Researcher: The target is a sigma factor from Eubacteriales, possibly just one domain of it.

Target sequence: MNREEEIRLVRKAVRGNPDAYGQLIRQYQEYLYRMAFLQMKNEQDALDLVGSVILKGYQNIKDLKNPEWFKTWICLHRRVPDPLCQNRVRRTVLRRVPHRRHRESLS

Starting nanobody sequence: EVQLQASGGGLVQAGGSLRLSCAASRSDSPILLMGWYRQAPGKQRELVASIFAGDVIRYPDSVKGRFAISRDNAENTVYLQMNSLKPEDTAVYYCNTVTADGQDFWGQGTQVTVSS

Computed backbone of the complex, before any changes:
Amino acid sequence: MNREEEIRLVRKAVRGNPDAYGQLIRQYQEYLYRMAFLQMKNEQDALDLVGSVILKGYQNIKDLKNPEWFKTWICLHRRVPDPLCQNRVRRTVLRRVPHRRHRESLS
Amino acid sequence: EVQLQASGGGLVQAGGSLRLSCAASRSDSPILLMGWYRQAPGKQRELVASIFAGDVIRYPDSVKGRFAISRDNAENTVYLQMNSLKPEDTAVYYCNTVTADGQDFWGQGTQVTVSS
């Protein structure tokens, strides 16, 4: 993906387009996983962290002021500790997911 | 409230295949992430496959090349094709969704048992 294509996709993603955001993330997914694994030292925790980074990036990309900074922005805008991120690897035996707070996502 | 209905589990011989499906009810907030987790007795739940809009797909190494996730956005349904099944794949498989506002929802689970 060239630079101008990336900028166009970032602008669409800023406006809420999830497919444009997904195409951007495909470009960075291997990088994000590698960084997550260096931090977590565990495959499952790294996969969960990448999922949280992808989701949080989508939720907050409307705040990205310069499209050229997307890569740096997606890596720097992770929220740690984030109860949802830290507890997304859940050891729940689910009969039905209750409406409990995120803290019910115990390890 | 997203309600998740999973199906397709069962008993299969090693080397066999199963296809899981999970239908999600409508939600006010769009469903962005869909995925499958599994939990064997005495073990922690683990991610098996996930898919984000635009076909961003993730697998752990233990299932790469054997399992394939796909989704049908029109039907709000996620699928897991499981090939070359091994006894260590025996677990309860749970589907999961995460909405754009960050809420996650879980299905009831479906048992997959792989005999040698």

Modeller: The structures and outcomes discussed here are computed by a model, and although plausible, none has been measured.

Researcher: Numbering the nanobody sequentially, the first edit is Phe52 to Ser in CDR2. The phenylalanine rests against the target's Tyr21, Gly22, Ile54 and Tyr58. What happens?

Modeller: The variant scores far below the parent sequence, and the model cannot place it confidently. A small, polar serine probably leaves that largely nonpolar patch uncovered.

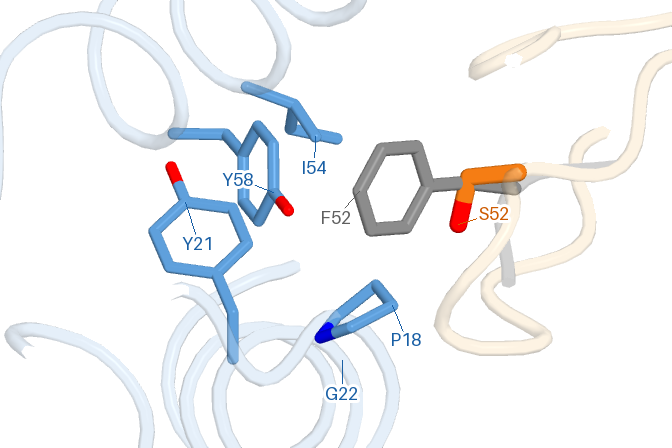
Phe52 to Ser overlaid on the parent's pose, with the old side chain gray, the new one orange, and target residues Pro18, Tyr21, Gly22, Ile54 and Tyr58 blue. These views use one predicted model apiece and draw its polar contacts as dashes; the text goes by what most predictions agree on, which may be fewer bonds.

Researcher: What about Thr99 to Val in CDR3, where the threonine grazes the target's Leu55?

Modeller: It is predicted to bind worse. Valine finds no stable partner, the pose shifts, and the nanobody's Trp106 leaves the target's Val97. The shapes are similar, so the lost hydroxyl may matter.

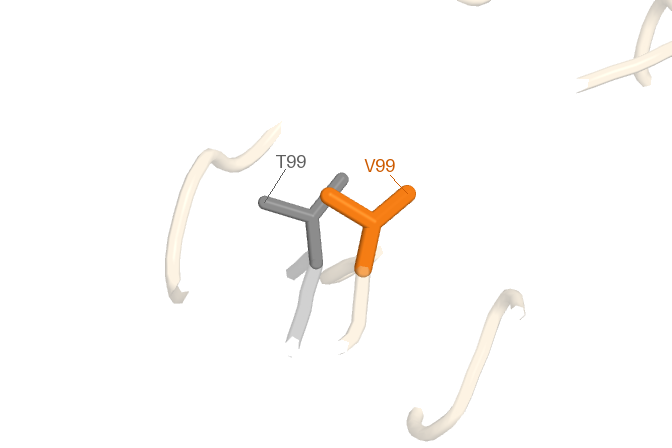
Thr99 to Val, with no target residue near enough to draw.

Researcher: And Phe52 to His, putting a different ring against the target's Tyr21, Gly22, Ile54 and Tyr58?

Modeller: The predicted effect is strongly negative, with no reliable pose. A ring alone seems insufficient, perhaps because histidine is smaller and more polar.

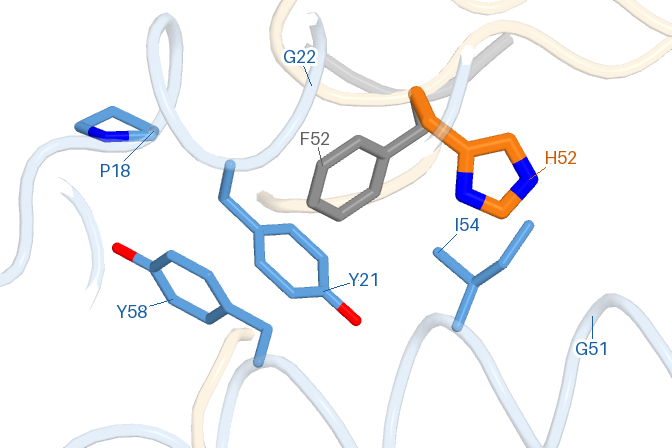
Phe52 to His among target residues Pro18, Tyr21, Gly22, Gly51, Ile54 and Tyr58.

Researcher: In CDR1, Leu32 leans on the target's Tyr58. How does Leu32 to Asp fare?

Modeller: It comes out far behind in the prediction, and its placement is uncertain. Replacing a greasy contact with a charge that prefers water is probably costly.

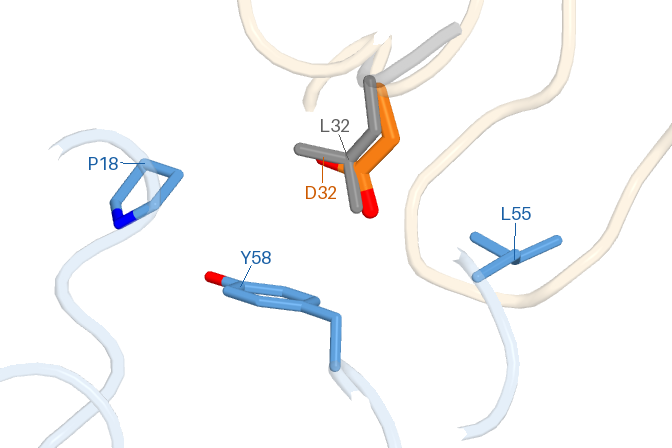
Leu32 to Asp overlaid on the parent's pose, near target residues Pro18, Leu55 and Tyr58.

Researcher: Phe105 in CDR3 has no consistent contact with the target. What does Phe105 to Ile do?

Modeller: It is predicted to diminish binding. The pose moves, but isoleucine has no lasting contact either, so the contacts leave this result unexplained.

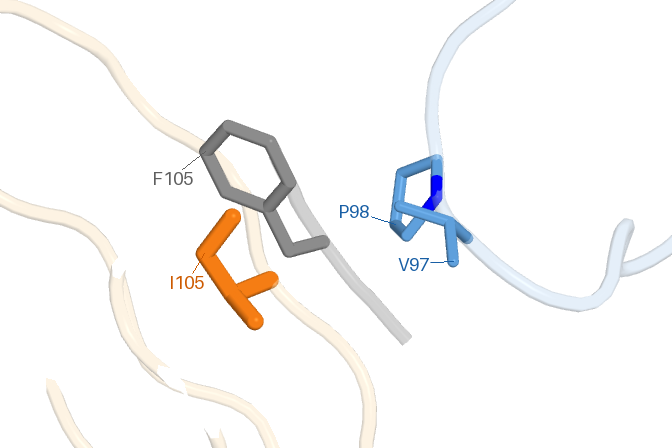
Phe105 to Ile near target residues Val97 and Pro98.

Researcher: What about Ala53 to Glu in CDR2? The alanine just brushes the target's Pro18 and Asp19.

Modeller: That scores far below the parent, and the model settles on no convincing pose. The target's Asp19 may repel the added negative charge.

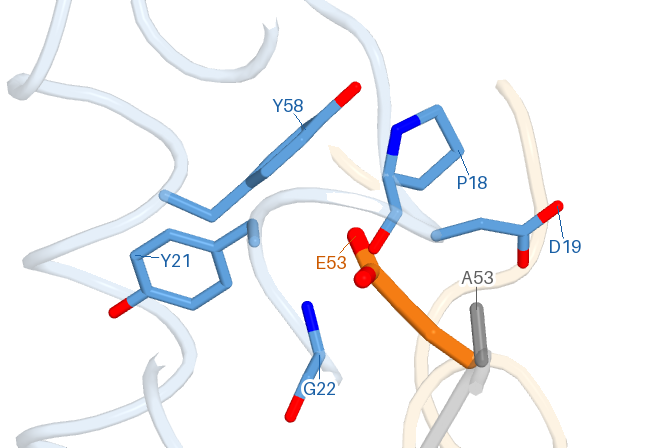
Ala53 to Glu overlaid on the parent's pose, near target residues Pro18, Asp19, Tyr21, Gly22 and Tyr58.

Researcher: And Gly102 to Ala in CDR3, where glycine lightly meets the target's Leu55 and Gln59?

Modeller: The variant is predicted to bind much worse. The pose shifts, alanine skims only Gln59, and the nanobody's Val98 now meets the target's Leu55. The loop may need a backbone shape that glycine adopts more easily.

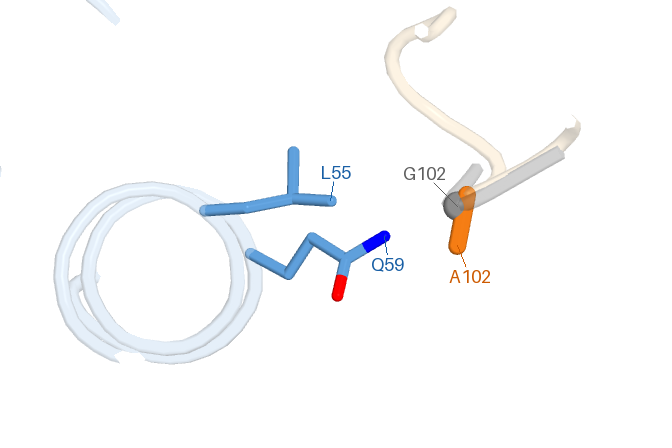
Gly102 to Ala beside target residues Leu55 and Gln59.

Researcher: Arg58 in CDR2 makes glancing contact with the target's Gln29, Leu47 and Val50. How does Arg58 to Gly do?

Modeller: It comes out ahead in the prediction and becomes the parent sequence. Glycine holds no steady contact, but the pose adjusts: the nanobody's Leu32, Phe52 and Asp55 gain the target's Pro18, Leu55 and Gly22, respectively. The nanobody's Val56 lets go of the target's Gly22 and Ile25. A long, charged arginine probably suits this mostly nonpolar spot poorly.

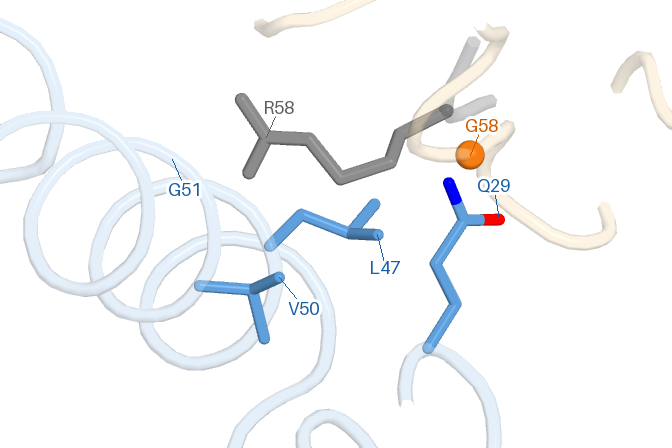
Arg58 to Gly near target residues Gln29, Leu47, Val50 and Gly51.

Researcher: What about Asp101 to Arg in CDR3? The aspartate only grazes the target's Gln59.

Modeller: It scores about level with the parent and is not kept. Arginine grazes the same residue, while a shift brings the nanobody's Leu32 onto the target's Leu55. Charge seems to matter little at this peripheral position.

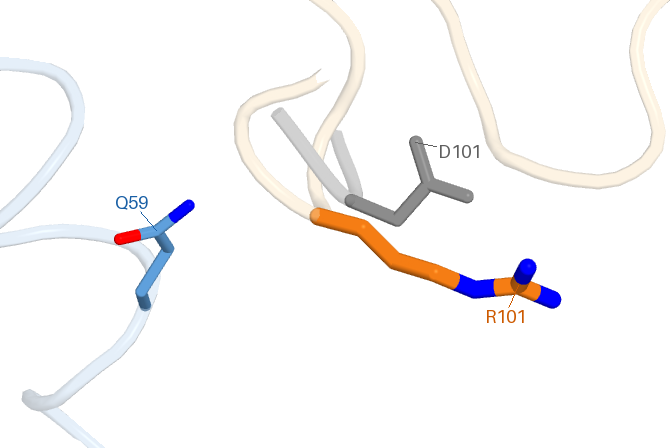
Asp101 to Arg beside the target's Gln59.

Researcher: Leu33 in CDR1 lies against the target's Gly51. What follows from Leu33 to Ser?

Modeller: The predicted effect is negative. The nanobody takes a different pose, with serine hydrogen-bonding to the target's Gln29. That bond apparently cannot replace leucine's fit over the space that glycine leaves on the helix.

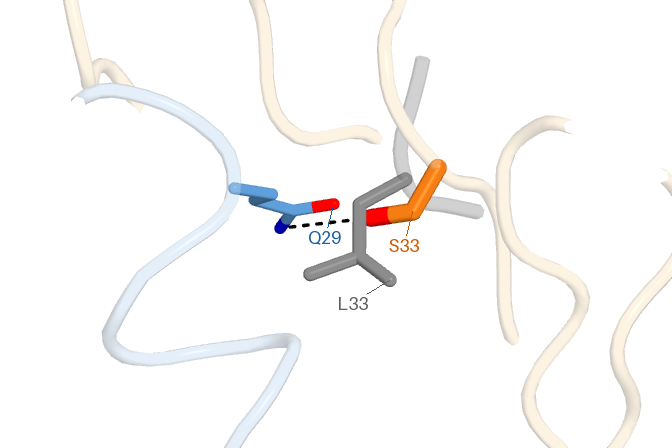
Leu33 to Ser near the target's Gln29, with the parent overlaid on the new pose.

Researcher: And Ala53 to Pro, at that light contact with the target's Pro18 and Asp19?

Modeller: It is predicted to boost binding, so it joins Gly58 in the parent sequence. Proline presses against both residues. As the pose shifts, the nanobody's Gly54 forms backbone hydrogen bonds with the target's Asp19 and Arg26, and its Leu32 gains the target's Leu55. Losses include the salt bridge from the nanobody's Asp55 to that arginine. Proline probably adds nonpolar contact and stiffens the loop without bringing glutamate's charge.

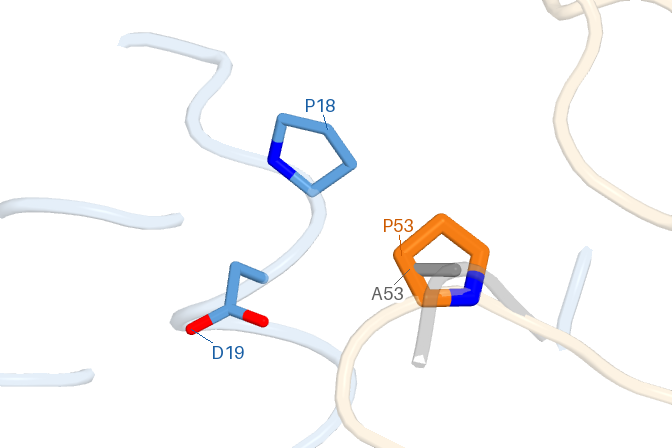
Ala53 to Pro beside target residues Pro18 and Asp19.

Researcher: What does Leu33 to His do, with the leucine still on the target's Gly51?

Modeller: That variant scores below the parent. Histidine keeps no stable contact, and the shifted nanobody loses Leu32's packing on the target's Leu55 and Tyr37's hydrogen bond to the target's Asp48. Together with serine, this suggests that position 33 prefers a nonpolar side chain.

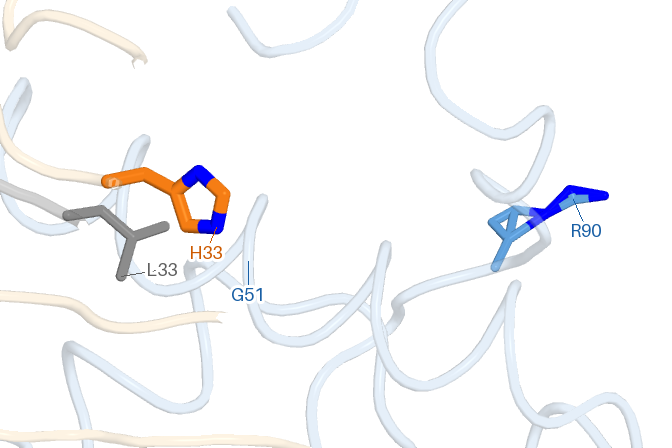
Leu33 to His near target residues Gly51 and Arg90.

Researcher: Val56 in CDR2 now nestles against the target's Gly22, Ile25, Arg26 and Gln29. How about Val56 to Tyr?

Modeller: It is predicted to bind far worse. Tyrosine makes just a backbone hydrogen bond with the target's Gln29. The nanobody's Ile57 gains the target's Val50 and Ile54, but its Leu32, Tyr37 and Gly54 all lose contacts. The ring is probably too bulky for valine's niche.

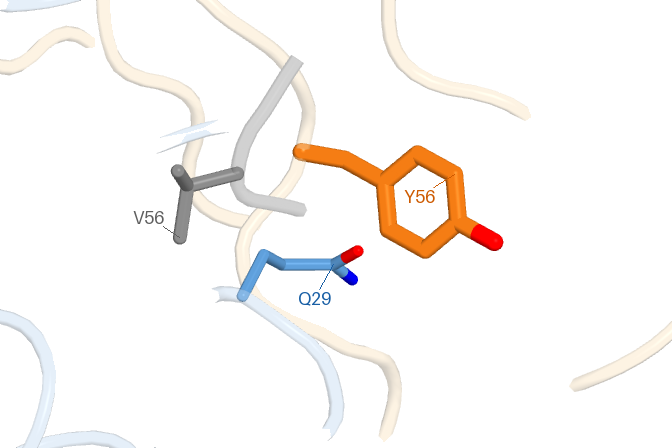
Val56 to Tyr near the target's Gln29, with the parent overlaid on the new pose.

Researcher: And Tyr59 to Phe in CDR2? The tyrosine hardly reaches the target's Leu47.

Modeller: The variant falls far behind in the prediction. Phenylalanine has no persistent contact, and CDR2 rearranges its contacts, with Ile57 gaining the target's Ile54 while Gly54 and Val56 lose the target's Asp19 and Gly22. The hydroxyl may support the loop, though the contacts do not show how.

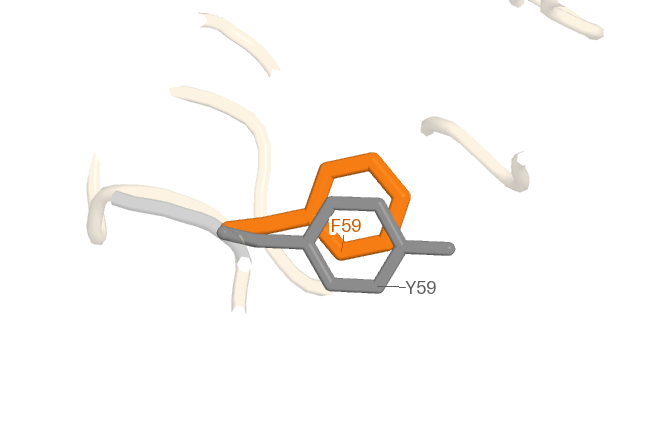
Tyr59 to Phe, with the parent overlaid on the new pose and no target residue near enough to draw.

Researcher: The nanobody's Gly58 now skims the target's Gln29. What happens with Gly58 to Leu?

Modeller: It scores above the parent and is carried forward with Pro53. Leucine settles against the target's Gln29, Val50 and Ile54. In the shifted pose, the nanobody's Leu32, Phe52 and Pro53 gain the target's Gln59, Gly51 and Tyr58, respectively, while Leu32, Leu33 and Tyr37 give up earlier contacts. Leucine probably fills space that glycine leaves empty, without arginine's charge.

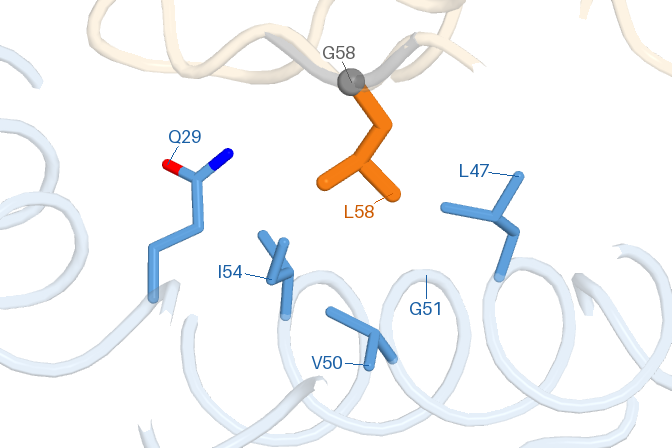
Gly58 to Leu among target residues Gln29, Leu47, Val50, Gly51 and Ile54, with the parent overlaid on the new pose.

Researcher: What about Phe52 to Val, now that the ring covers the target's Gly51, Ile54 and Leu55?

Modeller: It is predicted to diminish binding. Valine reaches only the target's Ile54, which the nanobody's Leu58 loses, although its Pro53 picks up the target's Leu55. Taken with serine and histidine, this suggests the site needs both bulk and nonpolar character.

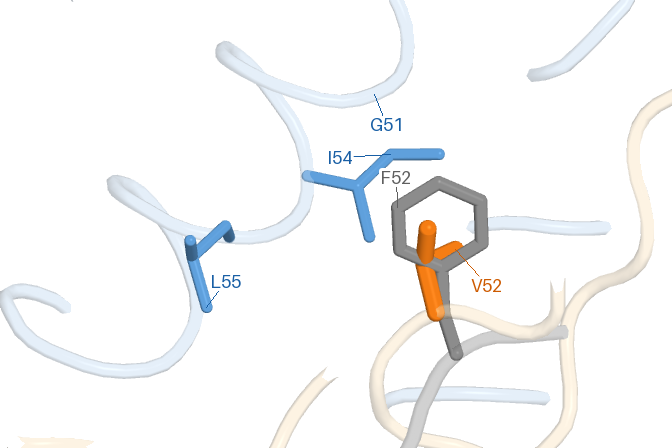
Phe52 to Val beside target residues Gly51, Ile54 and Leu55.

Researcher: Which design is best overall?

Modeller: The one combining Ala53 to Pro with Arg58 to Leu, reached by way of glycine. It scores far above the starting nanobody, and its predicted interface is confident.

Final sequence: EVQLQASGGGLVQAGGSLRLSCAASRSDSPILLMGWYRQAPGKQRELVASIFPGDVILYPDSVKGRFAISRDNAENTVYLQMNSLKPEDTAVYYCNTVTADGQDFWGQGTQVTVSS

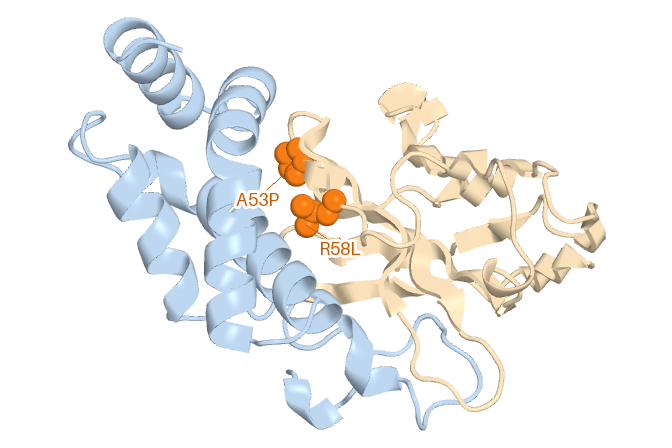
The whole final complex, with the target pale blue, the nanobody pale orange and the side chains that differ from the start as orange spheres.

Researcher: So what does this target want from a binder?

Modeller: The predictions favor nonpolar cover for the target's helical surface around Val50, Gly51, Ile54, Leu55 and Tyr58. The nanobody supplies it with a large hydrophobic ring at 52, leucines at 32, 33 and 58, and proline at 53. A compact valine at 56 fits the target's Gly22 and Ile25.

Around this core, backbone hydrogen bonds link CDR2 to the target's Arg26 and Gln29, and the nanobody's Ala100 to the target's Gln59. Framework residues Glu46, Leu47, Pro60, Asp61 and Trp106 also meet the target, but no variant tests them.

In the nanobody, the predictions favor avoiding polar or charged replacements at 32, 33 and 52, glutamate at 53, arginine at 58, a small side chain at 52 and a bulky ring at 56. They also favor keeping Tyr59, Thr99, Gly102 and Phe105, where even modest edits are predicted to weaken binding despite little direct contact.